# A nanobody interface on a WYL domain-containing protein

The target is a WYL domain-containing protein from Hyphomicrobiales, possibly a single domain of it: MHQGTLCDAIKGKNVITIRYDDDILERTFAPYIVYRSTKNNVLVAGYQINNPAEPFENNEWRNLTVDKLKAISITNDTFRVDVEFDPFHERYRGRVICHVSKYGQ

The starting binder is a nanobody (VHH) of 116 residues: EVQLVESGGGLVQAGGSLRLFCAASGFTFDDFFDAWLRQAPGKRREWVALILNRGSTFYADSVKDRFTISRDNAKNTVSLQMNSLKPEDTAIYFCARNLGIGKLLWGQGTQVTVSS

Predicted starting complex, target first:
Amino acid sequence: MHQGTLCDAIKGKNVITIRYDDDILERTFAPYIVYRSTKNNVLVAGYQINNPAEPFENNEWRNLTVDKLKAISITNDTFRVDVEFDPFHERYRGRVICHVSKYGQ
Amino acid sequence: EVQLVESGGGLVQAGGSLRLFCAASGFTFDDFFDAWLRQAPGKRREWVALILNRGSTFYADSVKDRFTISRDNAKNTVSLQMNSLKPEDTAIYFCARNLGIGKLLWGQGTQVTVSS
């Protein structure tokens, strides 16, 4: 449902805002990769920049279940891709749908 | 070589205001965001406010609408305007700069004490 919007944000290296699961407050997220897990769930992984409900969890890598996203908005802020990110890592071998490009950023 | 130095802390009465400043020296190629964090004695350090490169701001729920983070790129400074201060805002406040995912530069901290 939100997969296309996530892949657009990933292509643009845009920071997004999301409302996830039962959260009342929106999180700020830098999405890196959308992939299908071995359990056939679609996940988005990236850096959670800000979670205002849990101010100890900022700047942390997270894997979120795409079906639990209630809302998503693409912002004009961009992020730099971590050069150590490897979209070919075995954890993604279920199926990569889209991932950030390391070029030009 | 890059250093962050906080200033502007002190003692203030509840309901009062204070403005913190963070001066950055040196260069970095990897800036992503600047932030203010705080740590009260015996507590975990918490994120208070963030400002991204294009100016978007984010706040912990506990300080939203009372605190304002801003940046002056010409002076290479970041500030935190703190209004309607409460005793629970008492903490050492740190500025931080994200030099790239997983790499965070810290200042030495400045004490803010809010008396009732």
């Amino acid at each position: 449902m939100h997969q296309g919007t996530l892949c657009d944000a990933i292509k643009g290296k845009n920071v997004i805002t999301i409302r996830y699961d039962d959260d009342i407050l929106e999180r700020t997220f830098a999405p890196y990769i959308v992939y299908r897990s071995t359990k056939n769930n679609v996940l988005v992984a990236g850096y959670q920049i800000n979670n205002p409900a849990e101010p100890f969890e900022n700047n942390e890598w997270r894997n979120l279940t795409v079906d639990k996203l209630k809302a998503i908005s693409i912002t004009n802020d961009t992020f730099r891709v971590d050069v150590e990110f490897d979209p070919f890592h075995e954890r993604y071998r279920g199926r990569v749908i889209c991932h950030v490009s390391k070029y030009g950023q | 070589e890059v250093q962050l130095v906080e200033s502007g802390g002190g003692l203030v009465q509840a309901g009062g205001s204070l403005r913190l400043f963070c001066a950055a020296s040196g260069f970095t190629f990897d800036d992503f965001f600047d932030a203010w964090l705080r740590q009260a004695p015996g507590k975990r350090r918490e994120w208070v406010a963030l400002i991204l490169n294009r100016g978007s701001t984010f706040y912990a729920d506990s300080v939203k609408d009372r605190f304002t983070i801003s940046r002056d790129n010409a002076k290479n400074t970041v500030s935190l305007q703190m209004n309607s201060l409460k005793p629970e805002d008492t903490a050492i406040y740190f500025c931080a700069r994200n030099l790239g995912i997983g790499k965070l530069l810290w200042g030495q901290g400045t004490q803010v004490t809010v008396s009732s």

The site on the target combines strand residues, including Thr17, Thr28 and Tyr47 to Asn50, with loop residues, including Val15, Pro55 to Glu60 and Asn76 to Arg80. Residues are numbered sequentially along each chain, without an antibody numbering scheme, and every mutation is in the binder. All structures and binding outcomes here are computed predictions; none comes from an assay. Each mutant is built on the running best and compared with it.

## The CDR1 and CDR3 loops

Phe32Tyr, in CDR1, is predicted to bind much more tightly than the starting design and becomes the running best. Neither ring makes steady contact with the target. Elsewhere, the binder's Leu50 and Ala96 now pack against the target's Phe56, and its Arg44 hydrogen-bonds to the backbone of target Ala53, while its Ile101 leaves target Tyr47. The added hydroxyl may act indirectly, perhaps by settling the loop, but no contact of its own explains the gain.

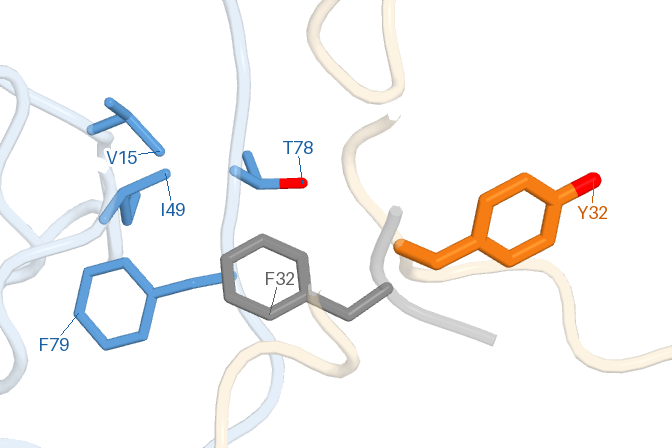
Phe32Tyr with target Val15, Ile49, Thr78 and Phe79, showing the old side chain in gray, the new one in orange and the target's residues in blue. In every panel, a dashed line is a polar contact in that particular model; the description keeps to bonds found in a majority of the models.

Ala35Ile, also in CDR1, underperforms badly in silico. Alanine packs against the target's Phe56, whereas isoleucine only grazes target Ile49 and Asn58. The binder's Leu37 also loses Phe56, and its Trp47 loses target Pro55. A larger, branched side chain probably crowds the space in which the target's aromatic ring sits.

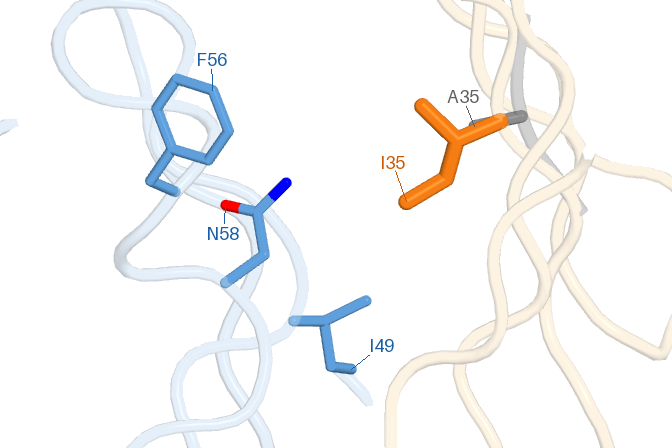
Ala35Ile with target Ile49, Phe56 and Asn58.

The CDR3 mutation Ile101Leu is expected to hurt binding. Both isomers pack against the target's Asp82, so the direct contact does not explain the difference. The binder's Asn98 exchanges its hydrogen bond to the backbone of target Ile49 for one to target Asn59, suggesting that moving the branch point rearranges the loop.

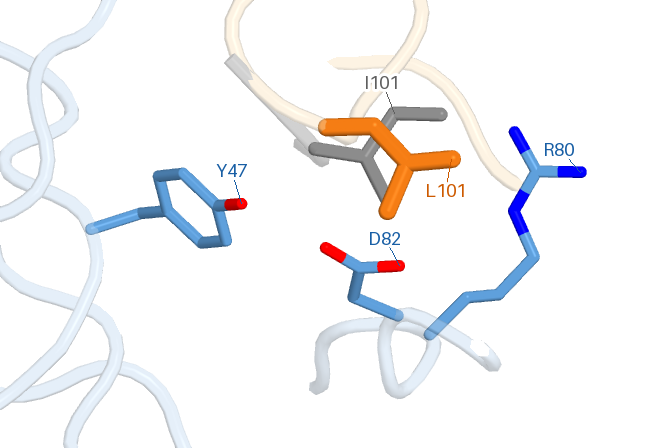
Ile101Leu with target Tyr47, Arg80 and Asp82.

## CDR2 and the Thr78 backbone

Asn53His is inferior by the score. The asparagine hydrogen-bonds to the backbone of the target's Thr78; histidine gives this up and bonds through its own backbone to target Asp77. The binder's Phe58 also parts from target Thr28. The ring may be a poor substitute for the reach and geometry of the amide.

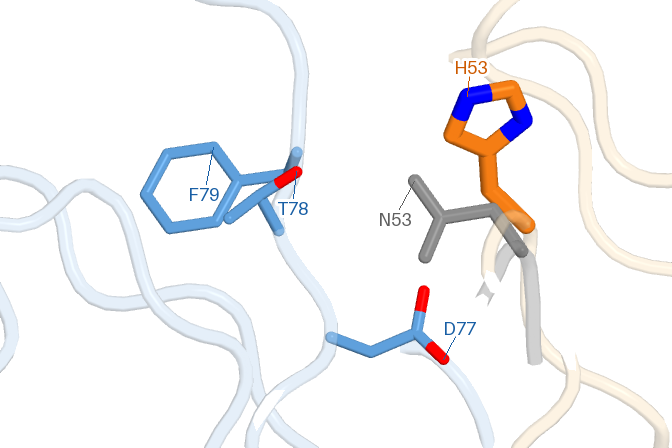
Asn53His with target Asp77, Thr78 and Phe79.

With Asn53Ser, binding is predicted to be much weaker. Serine keeps the hydrogen bond to the target's Thr78 backbone, so that bond alone is not enough. The binder's Ala96 loses target Phe56, and its Asn98 loses the backbone of target Ile49. A shorter side chain may reach Thr78 only at the expense of the fit elsewhere.

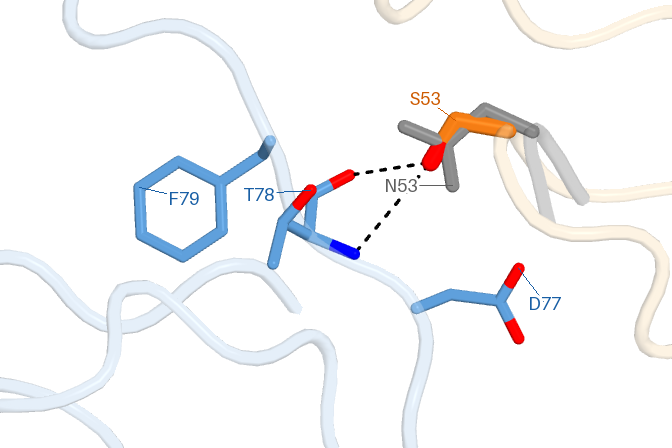
Asn53Ser with target Asp77, Thr78 and Phe79.

## Around Asn59 and Arg80

Gly102Lys, in CDR3, is computed to be highly unfavorable. Glycine brushes the target's Tyr47 and Asn59, and lysine merely brushes Asn59. Farther away, the binder's Asp31, Phe33 and Ala35 lose their packing against target Arg80, Val15 and Phe56, respectively. The loop may need glycine's flexibility or its lack of bulk.

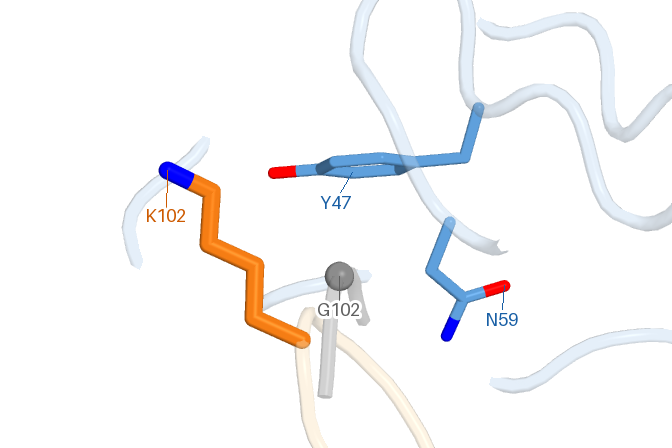
Gly102Lys with target Tyr47 and Asn59.

The CDR1 mutant Phe29Leu underperforms in silico. Phenylalanine has no steady contact with the target, while leucine reaches the target's Arg80. However, the binder's Leu50 loses target Phe56, and its Asn98 loses the bond to target Ile49. Phenylalanine at this position often supports CDR1 from within, a role that may matter more than the added contact.

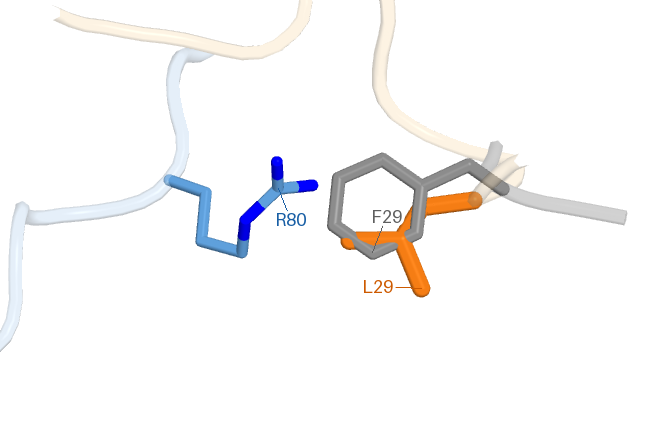
Phe29Leu with target Arg80.

Asn98Tyr, in CDR3, is predicted to bind more weakly. Asparagine hydrogen-bonds to the backbone of the target's Ile49 and packs against its Phe56. Tyrosine instead lies against target Ile49 and Asn59, and the binder's Ala35 also loses Phe56. The larger surface apparently does not make up for a compact amide that pairs with the target's main chain.

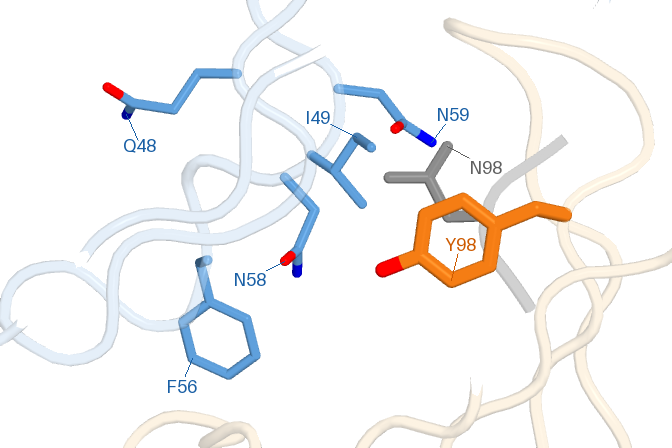
Asn98Tyr with target Gln48, Ile49, Phe56, Asn58 and Asn59.

Leu104Met, later in the same loop, is far inferior by the score. Leucine packs against the target's Phe56 and Glu57, while methionine moves to its Asn59. The binder's Ala35 and Leu37 lose Phe56 too, although its Arg45 picks up that ring and its Arg44 gains a salt bridge to target Glu54. Branched leucine probably holds Phe56 in place better than a flexible, unbranched chain.

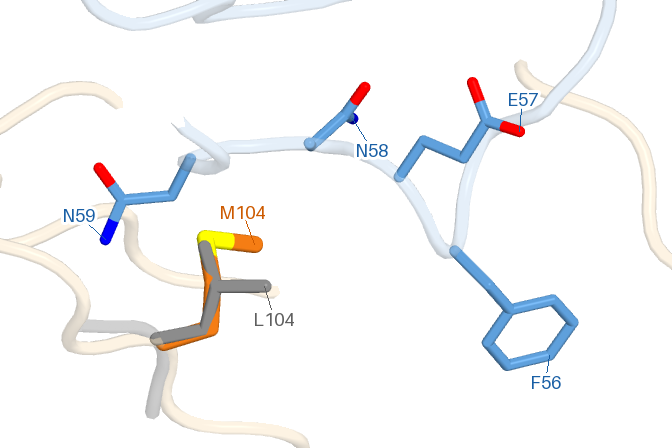
Leu104Met with target Phe56, Glu57, Asn58 and Asn59.

## The Val15 patch and the Asp77 loop

Leu52Asp, in CDR2, is expected to hurt binding severely. Leucine packs against the target's Val15 and Asp77, but the mutant cannot be placed reliably, so its contacts are unknown. Aspartate lacks leucine's nonpolar surface and would bring a negative charge near Asp77.

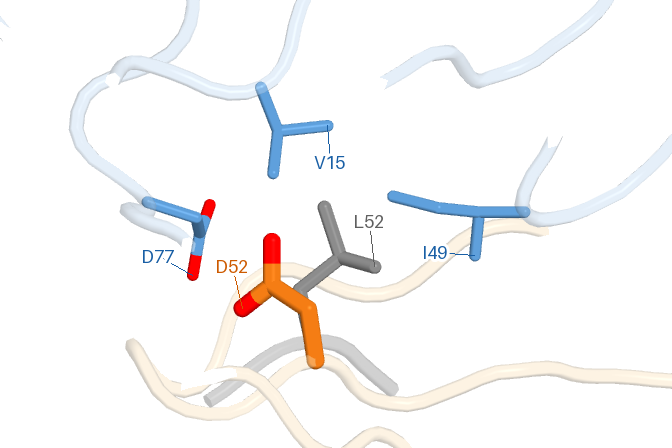
Leu52Asp, laid onto the earlier design's pose, with target Val15, Ile49 and Asp77.

Phe33Tyr, in CDR1, outperforms the running best in silico and replaces it, so later mutants carry both Tyr32 and Tyr33. The ring still packs against the target's Val15 and Ile49, and tyrosine adds a hydrogen bond to the backbone of target Thr78. The gain plausibly comes from adding a polar anchor without disturbing the packing. The bond from binder Arg44 to target Ala53 disappears, as it does in several inferior mutants, and so seems dispensable.

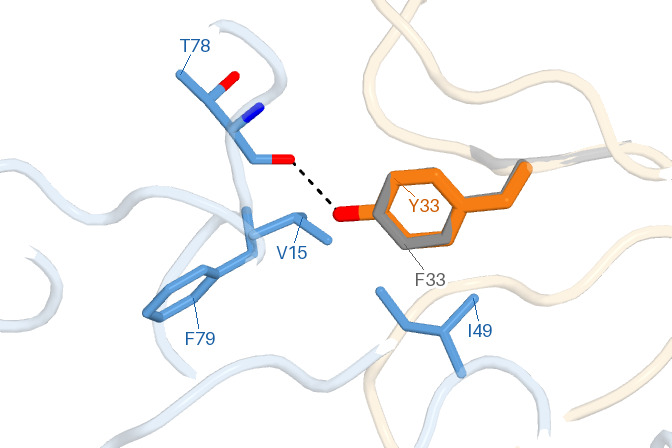
Phe33Tyr with target Val15, Ile49, Thr78 and Phe79.

Asn53Lys is computed to be strongly unfavorable. In the running best, the asparagine hydrogen-bonds to both the backbone and the side chain of the target's Thr78. Lysine offers only a backbone bond to target Asp77, and the binder's Tyr33 loses both Thr78 and target Val15. Together with histidine and serine, this suggests that the position needs asparagine's particular length and bonding geometry.

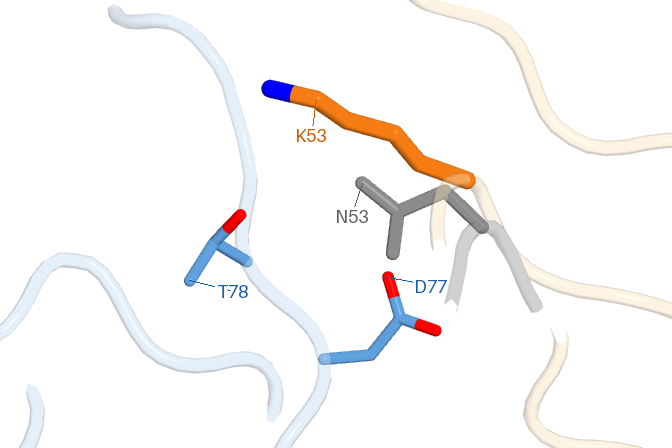
Asn53Lys with target Asp77 and Thr78.

For Tyr33Arg, the prediction is much weaker binding. No dependable pose emerges to replace tyrosine's packing against the target's Val15 and Ile49 and its bond to target Thr78. Arginine can donate hydrogen bonds, but this nonpolar patch probably calls for the aromatic ring that phenylalanine and tyrosine share.

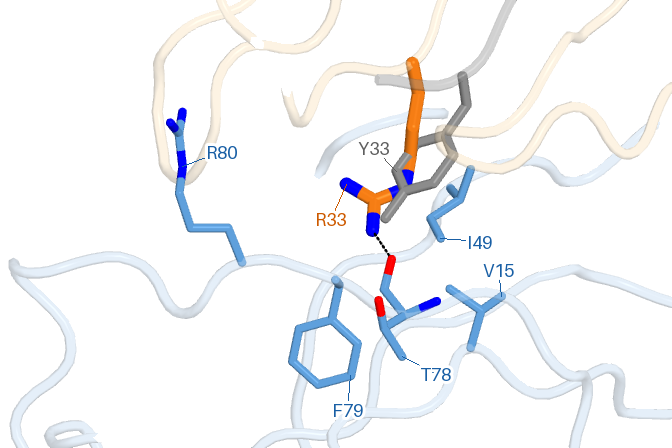
Tyr33Arg with target Val15, Ile49, Thr78, Phe79 and Arg80.

Leu52Thr underperforms by a wide margin in silico, and its placement on the target is uncertain. Threonine is uncharged, so charge cannot be the whole problem at this position. It may be too short and polar to reproduce leucine's packing against target Val15 and Asp77.

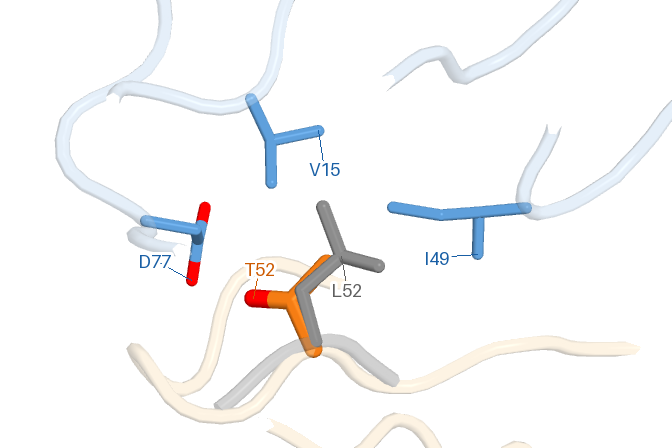
Leu52Thr, laid onto the earlier design's pose, with target Val15, Ile49 and Asp77.

Leu52Met is also expected to hurt greatly, and again no reliable binding arrangement is found. Methionine is nonpolar and close to leucine in volume. Taken together, these substitutions suggest that the surface formed by the target's Val15 and Asp77 requires leucine's branched shape as well as its hydrophobicity.

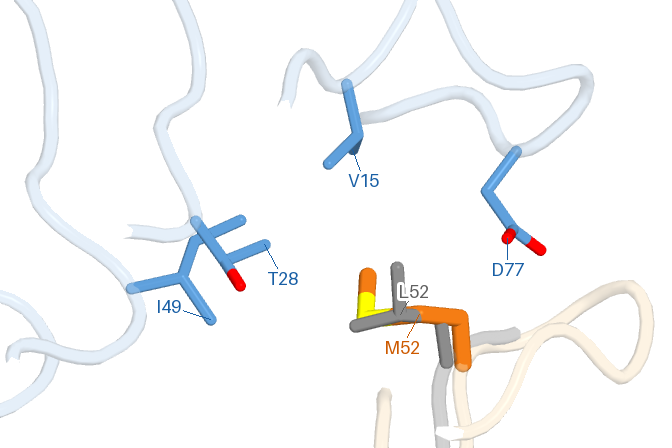
Leu52Met with target Val15, Thr28, Ile49 and Asp77.

The CDR1 mutant Asp31Gly is markedly inferior by the score. Aspartate packs against the target's Arg80 and forms a salt bridge with it, whereas the mutant has no well-defined position on the target. Glycine removes the charge and may also loosen the loop, and either effect could account for the result.

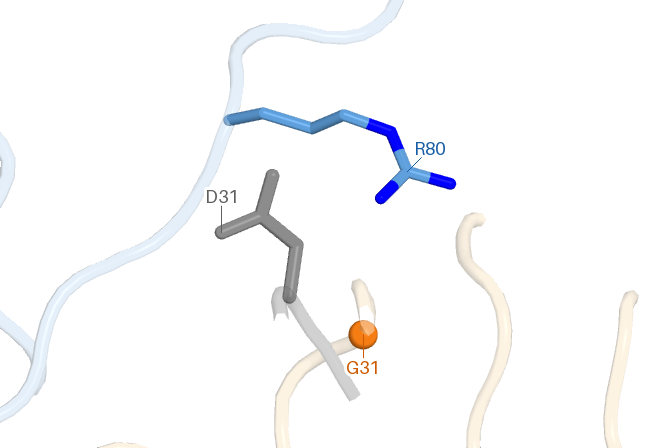
Asp31Gly, laid onto the earlier design's pose, with target Arg80.

## The strand surface at Thr17 and Thr28

Phe58Trp, in CDR2, is predicted to bind far more weakly. Phenylalanine rests on the target's Thr17 and Thr28, but tryptophan lies against its Asn50 and Pro52, and the whole pose shifts. The binder's Tyr33, Ala35 and Leu37 lose target Val15, Phe56 and Pro55, respectively. The indole is probably too large for the original seat.

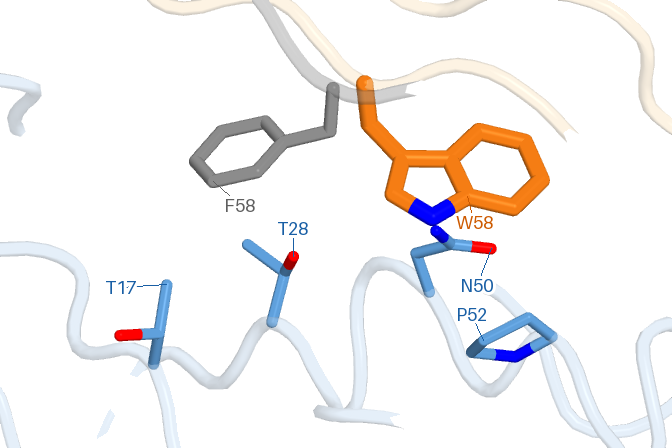
Phe58Trp with target Thr17, Thr28, Asn50 and Pro52.

## The assembled interface

The best design overall carries Phe32Tyr and Phe33Tyr. It is predicted to bind much more tightly than the starting nanobody, and its interface is modelled with confidence.

Its sequence is: EVQLVESGGGLVQAGGSLRLFCAASGFTFDDYYDAWLRQAPGKRREWVALILNRGSTFYADSVKDRFTISRDNAKNTVSLQMNSLKPEDTAIYFCARNLGIGKLLWGQGTQVTVSS

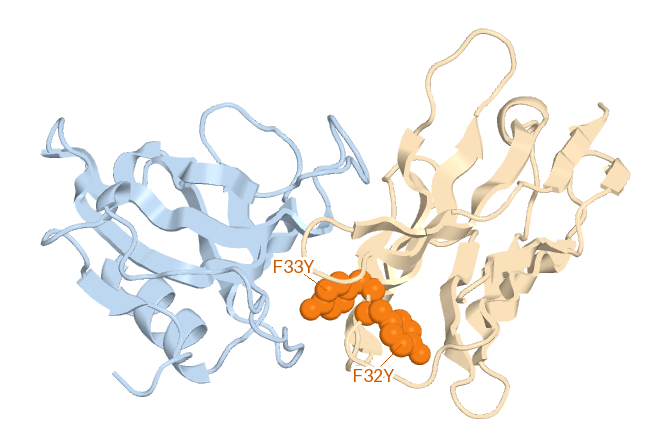
The whole final complex, with the target in pale blue, the binder in pale orange and the side chains that differ from the start as orange spheres.

The predictions favor a binder that encloses the target's Phe56, here with Ala35, Leu37, Leu50, Ala96, Asn98, Leu104 and Trp106. Around that ring they prefer a small side chain at binder position 35, a branched leucine at 104, and an asparagine at 98 that can bond to the backbone of target Ile49.

At the target's Val15 and Ile49, they favor an aromatic ring at binder position 33, preferably tyrosine, which also reaches target Thr78, together with leucine at 52. The target's Asp77 to Arg80 loop is best met by polar partners: the binder's Asn53 for Thr78, its Asp31 for Arg80, and its residues 54 to 56, untested by mutation, for Asp77. Phenylalanine at binder position 58 suits the target's two strand threonines. The binder's Tyr32, Phe29, Ile101 and Gly102 are also preferred, perhaps because they shape the loops.

The predictions disfavor added bulk at binder positions 35, 58, 98 and 102, charge in place of the nonpolar packing at 33 and 52, and removal of the side chain at 31. They also argue against assuming that a similar side chain will serve, or that a new contact is worth disturbing the packing around the target's Phe56 and Val15.